The starting design is a nanobody (VHH) set against an HTH cro/C1-type domain-containing protein from Roseobacteraceae.

Target sequence: MDLLTKEKLARRHDDSVEACAIRLRAARLMTGLSQADAAAEAGASNTALNNAERARNYPQTKVMRWLYRAHRVDFNFLLAGEFSQLPADVQSAIFAILSDMNETPATDQKSN

Starting nanobody: EVQLVESGGGLVQAGGSLRLSCVASGIKISLLNAAWYRQPPGNERDWVATIVRDRIFYADSVKGRFTVSRDNAKNTLYLQMNSLEPEDTATYYCWDYKRRIWGQGTLVTVSS

A model of the two together, with the target as the first chain:
């Protein structure tokens, strides 16, 4: 995946609540956890996490701290869309998920 | 007491196919949010694919060639690998996101 495509998918330098919601959702999907399970691990309410993923507010610091400590997704990615500092495996997984979210095909989840 | 055991690795010619298995014990595979990772010899661990409920995500390097599936009756997660390339040579691991447990790994060697 080329750099320009990564910048667009991550919405690099966009610190709006909408851009943060997209990056937060991709980071959570990378963990394999539901909103309920992720909220429980972060010590946040399911409602708070859902609101942040819906762009109703920025993510709580406890959610961001959990993603950093447990899943190596740092604050600069979540809040500003910077990605070159992410570990290579995290970066690869996040950009695959961001690309899939942009297409949203439900039928490709099975053996195809 | 949750354990993950990978198997199905071996030596295969370029263009060939293999199916890896990850057998779970102590949890039902239908409840497992999981990933396949691989570690090439002498290199860092790379993400391959993630399965969360009905959604499956693939790394760009394997998309269209690799397929993840579950067999609930056998309590097993599969990685079907087609059109194998020498760059796919690695030890393959399954990963439990919730419990942060790796399997022991299974070696895949792709010869030209």
């Amino acid at each position: 995946m080329d750099l320009l495509t990564k910048e667009k998918l991550a919405r690099r330098h966009d610190d709006s609540v909408e851009a943060c919601a997209i990056r937060l959702r991709a980071a959570r999907l990378m963990t394999g956890l539901s909103q309920a399970d992720a909220a429980a691990e972060a010590g946040a309410s399911n409602t708070a996490l859902n609101n942040a993923e819906r762009a109703r507010n920025y993510p709580q610091t406890k959610v961001m701290r959990w993603l950093y400590r447990a899943h190596r997704v740092d604050f600069n990615f979540l809040l500003a869309g910077e990605f070159s500092q992410l570990p290579a495996d995290v970066q690869s997984a996040i950009f695959a998920i961001l690309s899939d979210m942009n297409e949203t095909p439900a039928t490709d989840q099975k053996s195809n | 007491e949750v354990q993950l055991v990978e198997s199905g690795g071996g030596l295969v010619q370029a263009g060939g196919s293999l199916r890896l298995s990850c057998v779970a014990s102590g949890i039902k595979i239908s409840l497992l949010n999981a990933a396949w990772y691989r570690q090439p010899p002498g290199n860092e661990r790379d993400w391959v694919a993630t399965i969360v409920r009905d959604r499956i995500f693939y790394a760009d390097s394997v998309k269209g060639r690799f397929t993840v599936s579950r067999d609930n009756a056998k309590n097993t997660l599969y990685l079907q690998m087609n059109s194998l390339e020498p760059e796919d040579t690695a030890t393959y691991y399954c990963w439990d996101y919730k419990r942060r447990i790796w399997g022991q790994g299974t070696l895949v060697t792709v010869s030209s």

Whatever is said about binding rests on a predicted rating of the interface, and the structures too are computed, not measured. Residues are numbered sequentially along each chain, without an antibody numbering scheme.

The binder's CDR1 Asn33 hydrogen-bonds to the backbone of target Gly32. In CDR2, Arg55 forms a salt bridge with target Asp100, while Phe57 lies against target Ile97 and Asp100. From CDR3, Tyr97 rests on target Met30 and Thr31, Lys98 on target Leu33, and Arg100 on target Ala70. The framework joins in, with Tyr37 against target Asp89 and Trp47 against target Ser92 and Ala96. This is the first working design, the one a trial modifies and is compared with.

## Trial 1

N33R+V52A+Y97N is predicted to weaken binding, and the binder can no longer be placed reliably. The swaps replace the amide that bonds to target Gly32, trim a valine that only grazes target Leu29, and remove the ring lying on target Met30 and Thr31. The loss cannot be assigned to any one of them, and none is kept.

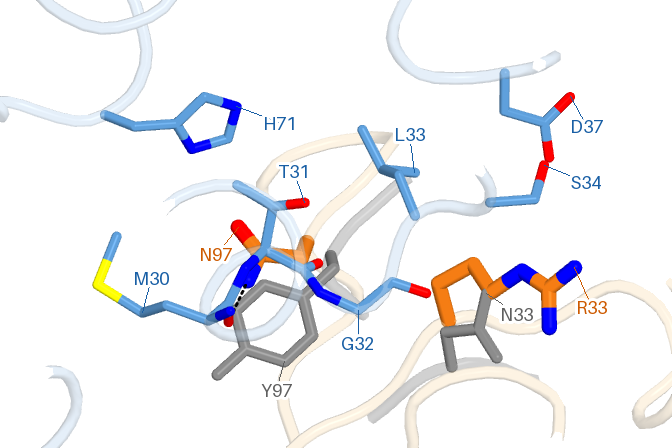
Binder swaps Y97N and N33R near target Met30 to Ser34 and Asp37, with old side chains gray, new ones orange and target residues blue. The close-ups each come from a single predicted structure, whose polar contacts are dashed; some don't hold up in repeat predictions, and the text doesn't count them.

## Trial 2

T50F+R53D+I56E, all in CDR2, is predicted to diminish binding. None of the original residues has a lasting contact with the target, and the variant has no dependable pose, so contacts offer no explanation. Adding a bulky ring and two acids at once could disturb the loop in several ways.

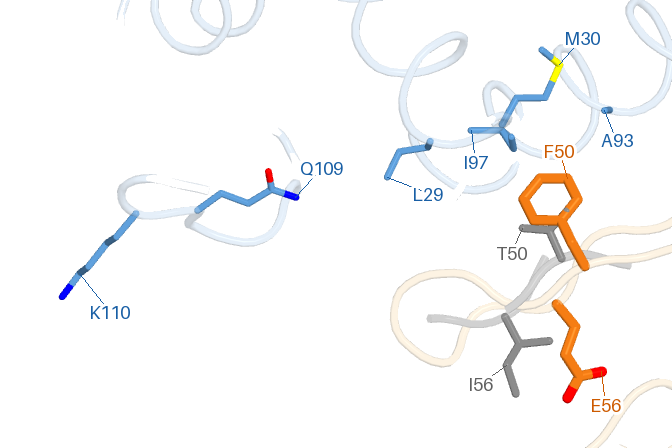
Binder swaps T50F and I56E, with target Leu29, Met30, Ala93 and Ile97.

## Trial 3

With I56S+F57W+R100W, binding is predicted to weaken sharply. Binder Ile56 makes no regular contact, but Phe57 lies on target Ile97 and Asp100, and binder Arg100 on target Ala70. Tryptophan may be too bulky at either contact site, though the resulting pose is too uncertain to tell.

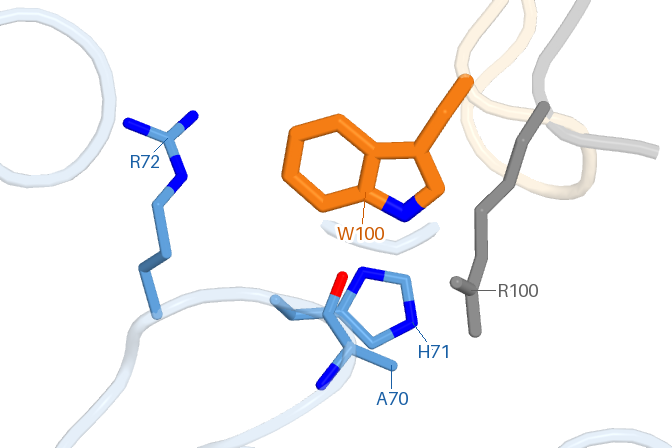
Binder swap R100W beside target Ala70, His71 and Arg72.

## Trial 4

Y97N alone is predicted to diminish binding. The binder's tyrosine covers target Met30 and Thr31, and with the much smaller asparagine no convincing pose emerges. The starting arrangement seems to rely on that broad surface.

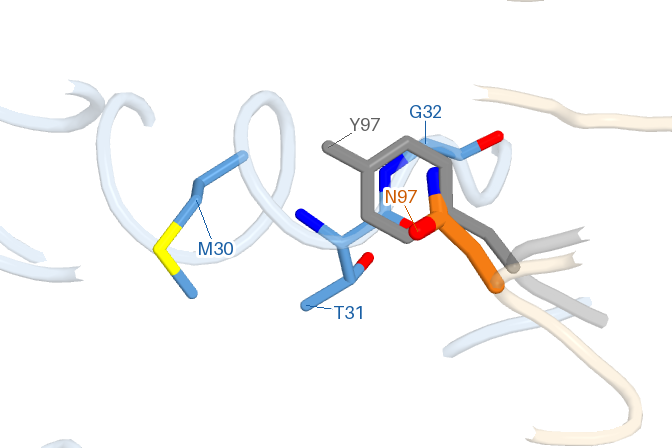
Binder swap Y97N next to target Met30, Thr31 and Gly32.

## Trial 5

On its own, N33R is predicted to weaken binding, leaving the binder's placement in doubt. Binder Asn33 nestles against target Gly32 and bonds to its backbone. Glycine leaves the main chain accessible to a short amide, and a long arginine probably cannot reproduce that close fit here.

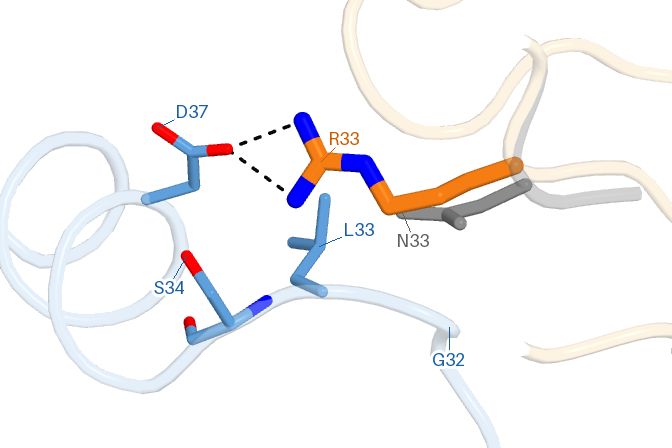
Binder swap N33R with target Gly32, Leu33, Ser34 and Asp37.

## Trial 6

R53D is predicted to boost binding greatly, and it becomes part of the working design. Binder Arg53 has no stable partner, whereas Asp53 forms a salt bridge with target Arg28. Reversing the charge plausibly turns repulsion from this basic helix into attraction.

The binder also moves. Its Phe57 gains target Leu29, its Arg55 bonds to the backbone of target Thr104, and its framework Lys63 pairs with target Glu103. In exchange, binder Tyr37 leaves target Asp89, Trp47 leaves target Ser92, and Lys98 leaves target Leu33. Since the same swap is part of trial 2, its benefit can evidently be masked by the changes that accompany it.

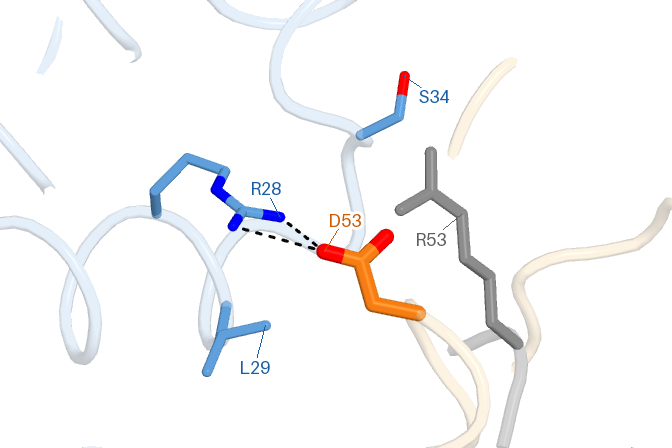
Binder swap R53D near target Arg28, Leu29 and Ser34, with the old binder laid onto the new pose.

## Trial 7

N33R, now made alongside Asp53, is predicted to diminish binding severely. Binder Asn33 still bonds to the backbone of target Gly32 in the shifted arrangement, and with arginine there the model finds no trustworthy pose. The new salt bridge is apparently not enough to accommodate this swap.

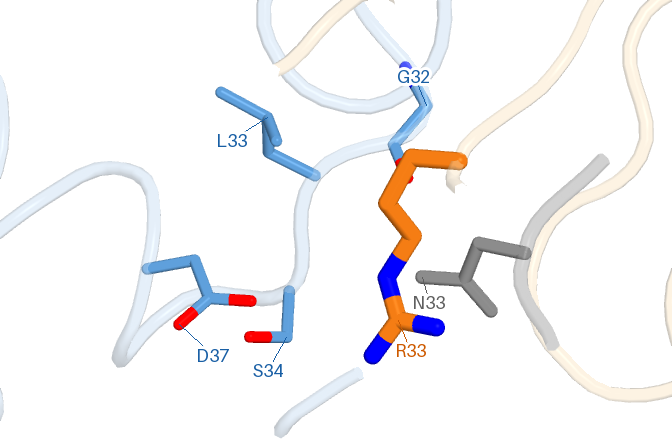
Binder swap N33R beside target Gly32 to Ser34 and Asp37.

## Trial 8

Y97T is predicted to leave binding about the same. Binder Tyr97 now lies on target Thr31 and Gly32, while threonine touches target Gly32 and Leu33. Binder Val52 picks up target Leu33 as well, but the hydrogen bonds from binder Asn33 and Arg55 to the backbone of target Gly32 and Thr104 disappear. Gains and losses appear to cancel, suggesting that this pose can do without the ring. The working design keeps tyrosine.

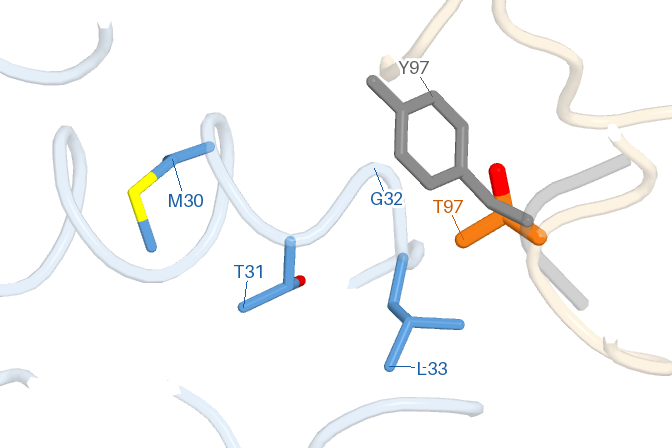
Binder swap Y97T along target Met30, Thr31, Gly32 and Leu33.

## Trial 9

D53L is predicted to weaken binding greatly. Leucine cannot replace the salt bridge to target Arg28 and finds no steady partner. The binder slides, restoring framework contacts with target Asp89 and Ser92, while its Val52 and Phe57 lose target Leu29 and its Arg55 loses the bond to target Thr104. This partial return to the starting contacts suggests that the acid holds CDR2 in its new position.

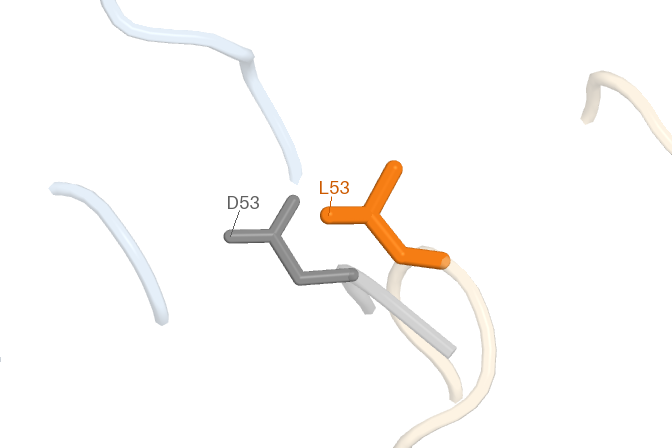
Binder swap D53L, with the old binder laid onto the new pose and no target residue near enough to draw.

## Trial 10

V52L+Y97S+K98Y is predicted to diminish binding substantially, with no reliable pose left. In the working design, Val52 fits against target Leu29 and Gly32, Tyr97 covers target Thr31 and Gly32, and Lys98 forms a salt bridge with target Asp37. Crowding from leucine, lost surface with serine and lost charge with tyrosine are all possible causes, which this trial cannot separate.

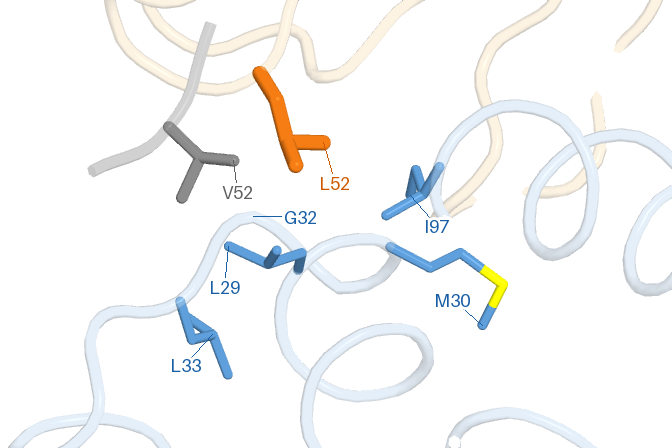
Binder swap V52L among target Leu29, Met30, Gly32, Leu33 and Ile97.

## Trial 11

D54G+R55K+F57Y is predicted to make little difference to binding and is not carried forward. Binder position 54 has no persistent contact before or after. Lys55 keeps the salt bridge to target Asp100 but lacks arginine's contact with target Met101 and its hydrogen bonds to target Thr104. Tyr57 meets target Leu29, Ile97 and Asp100 just as phenylalanine does. Preserving the positive charge and the aromatic ring may be what matters most in this set.

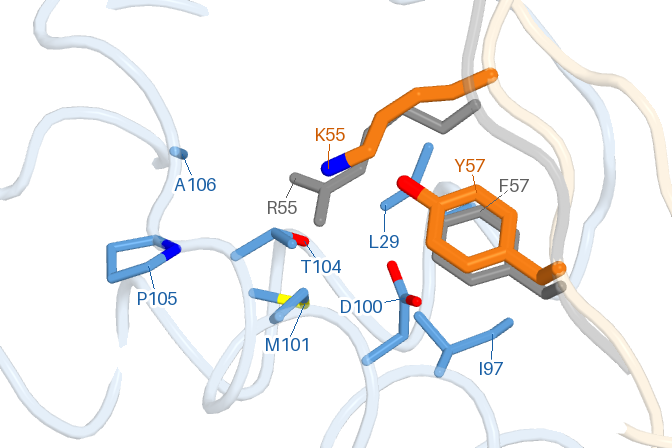
Binder swaps R55K and F57Y with target Leu29, Ile97, Asp100, Met101 and Thr104.

## Trial 12

For D53E, binding is predicted to hold roughly steady. The longer glutamate retains the salt bridge to target Arg28, also reaches target Arg25, and touches target Leu29. The added contacts bring no clear gain, so charge seems more important than reach. Aspartate stays in the working design.

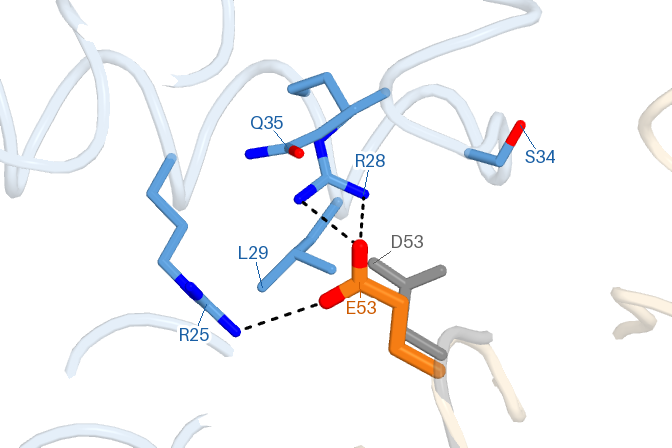
Binder swap D53E facing target Arg25, Arg28 and Leu29.

## Trial 13

F57L is predicted to weaken binding. Leucine still meets target Ile97 and Asp100 but loses target Leu29. A ring, whether phenylalanine or tyrosine, spans these two helical stretches of the target, and a smaller hydrophobic side chain appears to fall short.

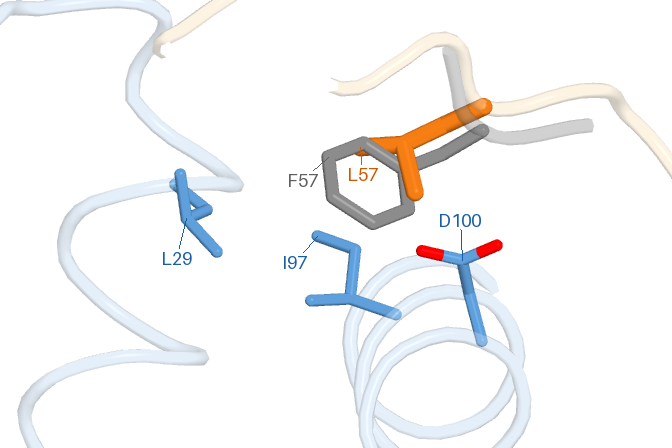
Binder swap F57L beside target Leu29, Ile97 and Asp100.

## Trial 14

D53N is predicted to diminish binding markedly. Asparagine has nearly the shape of aspartate but no charge, and the link to target Arg28 vanishes. The binder shifts, and its Arg55, Lys63 and Lys98 lose contacts with target Thr104, Glu103 and Asp37, respectively. Together with the leucine and glutamate results, this points to negative charge as the requirement at binder position 53.

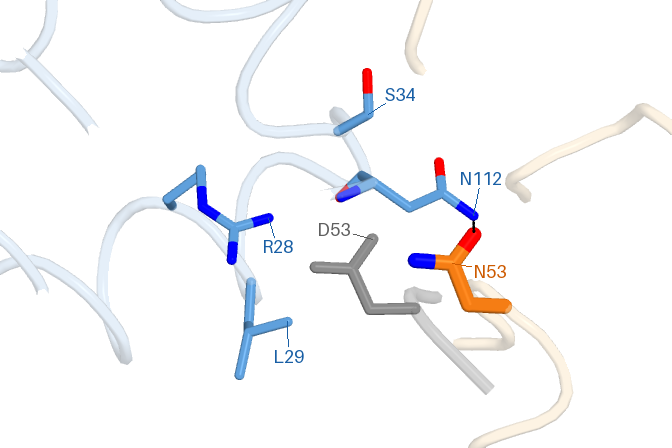
Binder swap D53N near target Arg28, Leu29 and Ser34.

## Trial 15

R100H is predicted to weaken binding steeply. In the working design, this CDR3 arginine forms a salt bridge with target Glu41, and with histidine the binder has no well-defined placement. Histidine is shorter and mostly neutral at physiological pH, so it probably cannot sustain the pairing.

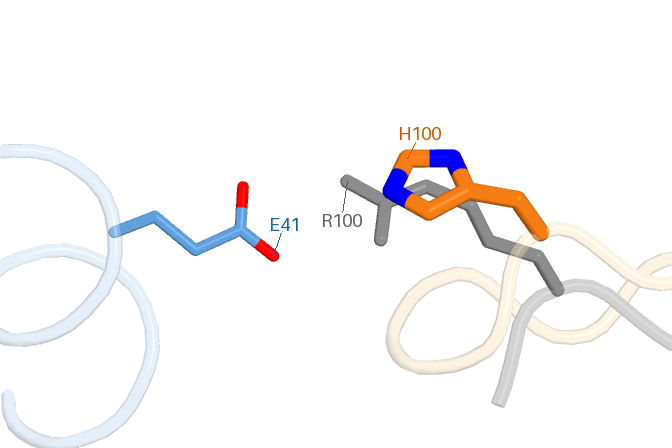
Binder swap R100H with target Glu41.

## Trial 16

R100E is predicted to diminish binding. The bridge to target Glu41 is gone, and the binder adopts a different pose in which its Glu100 pairs with target Arg28 and touches target Leu29. The new acid thus takes the partner that binder Asp53 has in the working design. That alternative may explain why reversing the charge costs less than histidine does, but arginine stays.

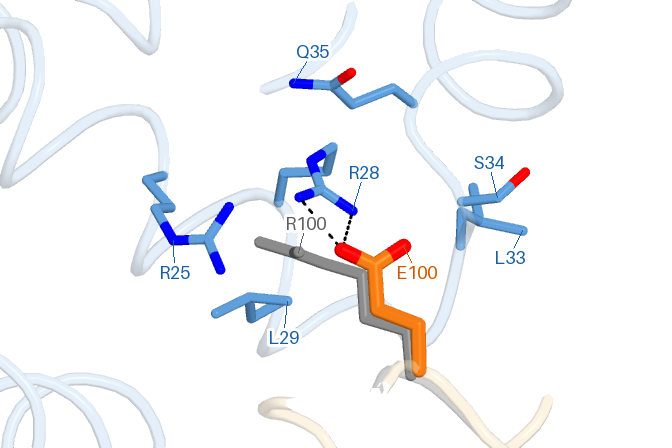
Binder swap R100E near target Arg25, Arg28 and Leu29, with the old binder laid onto the new pose.

## Trial 17

D54S is predicted to weaken binding by a wide margin. Neither aspartate nor serine keeps a contact with the target, so the contacts do not account for the drop. An effect on the shape of CDR2 is conceivable, although glycine is tolerated here as part of trial 11.

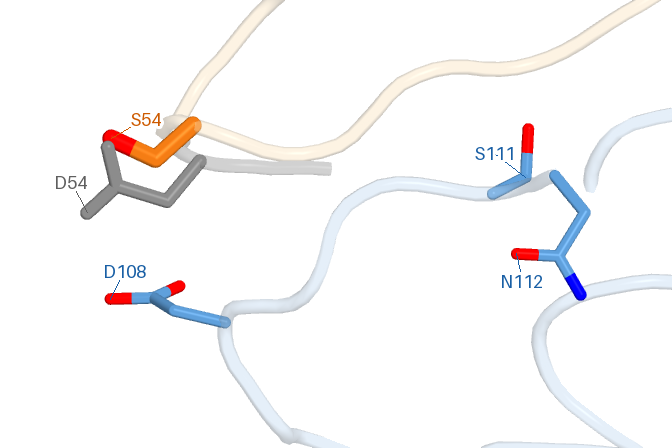
Binder swap D54S with target Asp108, Ser111 and Asn112.

## Trial 18

D54N is predicted to leave binding essentially unchanged and is not kept. Again, neither side chain has a lasting target contact. Unlike its neighbor at 53, binder position 54 does not seem to need a charge, so charge loss alone cannot explain the serine result.

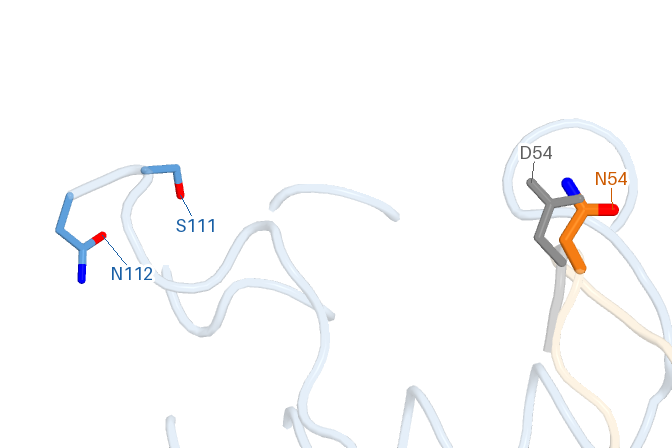
Binder swap D54N with target Ser111 and Asn112.

## Trial 19

N33R+A34P+Y97N is predicted to strengthen binding, and all three swaps enter the working design. Binder Arg33 gives up asparagine's bond to the backbone of target Gly32, instead lying against target Leu33 and forming a salt bridge with target Asp37. Binder Asn97 keeps tyrosine's contacts with target Thr31 and Gly32, and Pro34, like the alanine before it, has no steady contact. Elsewhere, binder Lys63 gains a salt bridge to target Asp100, while Arg55 loses its bond to the backbone of target Thr104.

N33R alone is strongly unfavorable on this same background, so one or both companions must change its effect. Proline might reshape CDR1, or the smaller residue at binder position 97 might make room for arginine. The gain can only be credited to the combination.

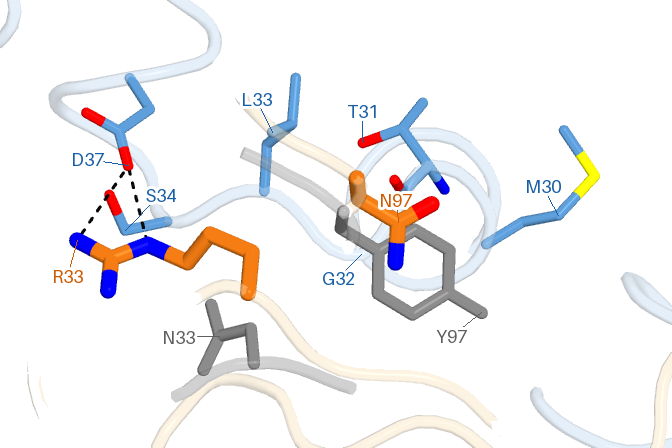
Binder swaps Y97N and N33R along target Met30 to Ser34 and Asp37.

## The final design

The best design overall carries N33R+A34P+R53D+Y97N. Its modelled interface is confident, and it is predicted to bind far more strongly than the starting nanobody.

Final sequence: EVQLVESGGGLVQAGGSLRLSCVASGIKISLLRPAWYRQPPGNERDWVATIVDDRIFYADSVKGRFTVSRDNAKNTLYLQMNSLEPEDTATYYCWDNKRRIWGQGTLVTVSS

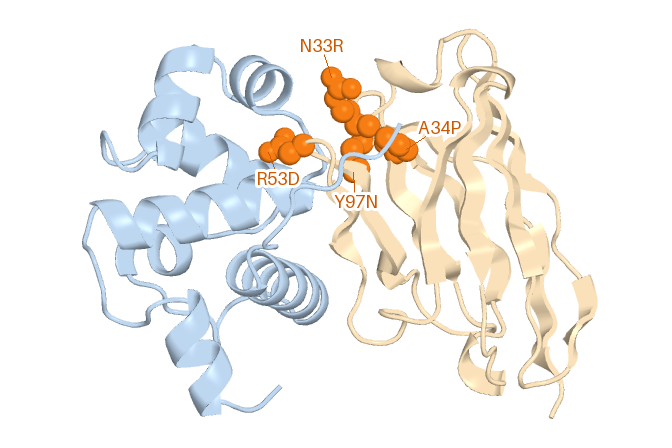
The whole final complex, with the target pale blue, the binder pale orange and side chains that differ from the start as orange spheres.

## What this target wants from a binder

The predictions favor matching the target's charged patches. The clearest preference is an acid at binder position 53 facing target Arg28, where aspartate and glutamate both serve. Target Asp37 and Glu41 call for long basic side chains, supplied by binder Arg33, Lys98 and Arg100. On the other side, binder Lys63 pairs with target Asp100 and Glu103, and Arg55 bonds to the backbone of target Asp100.

Between these charges, the models favor an aromatic ring at binder position 57, spanning target Leu29 and Ile97. Binder Val52 sits against target Leu29 and Gly32, and Trp47 against target Ala93 and Ala96, though neither is tested alone. Once the acid at 53 is present, binder position 97 can meet the target around Gly32 with a smaller polar side chain.

The predictions argue against arginine, leucine or asparagine at binder position 53, leucine at 57, histidine or glutamate at 100 and, for reasons that remain unclear, serine at 54. They disfavor Arg33 as a lone swap, and favor it only together with Pro34 and Asn97 in a binder that already carries Asp53.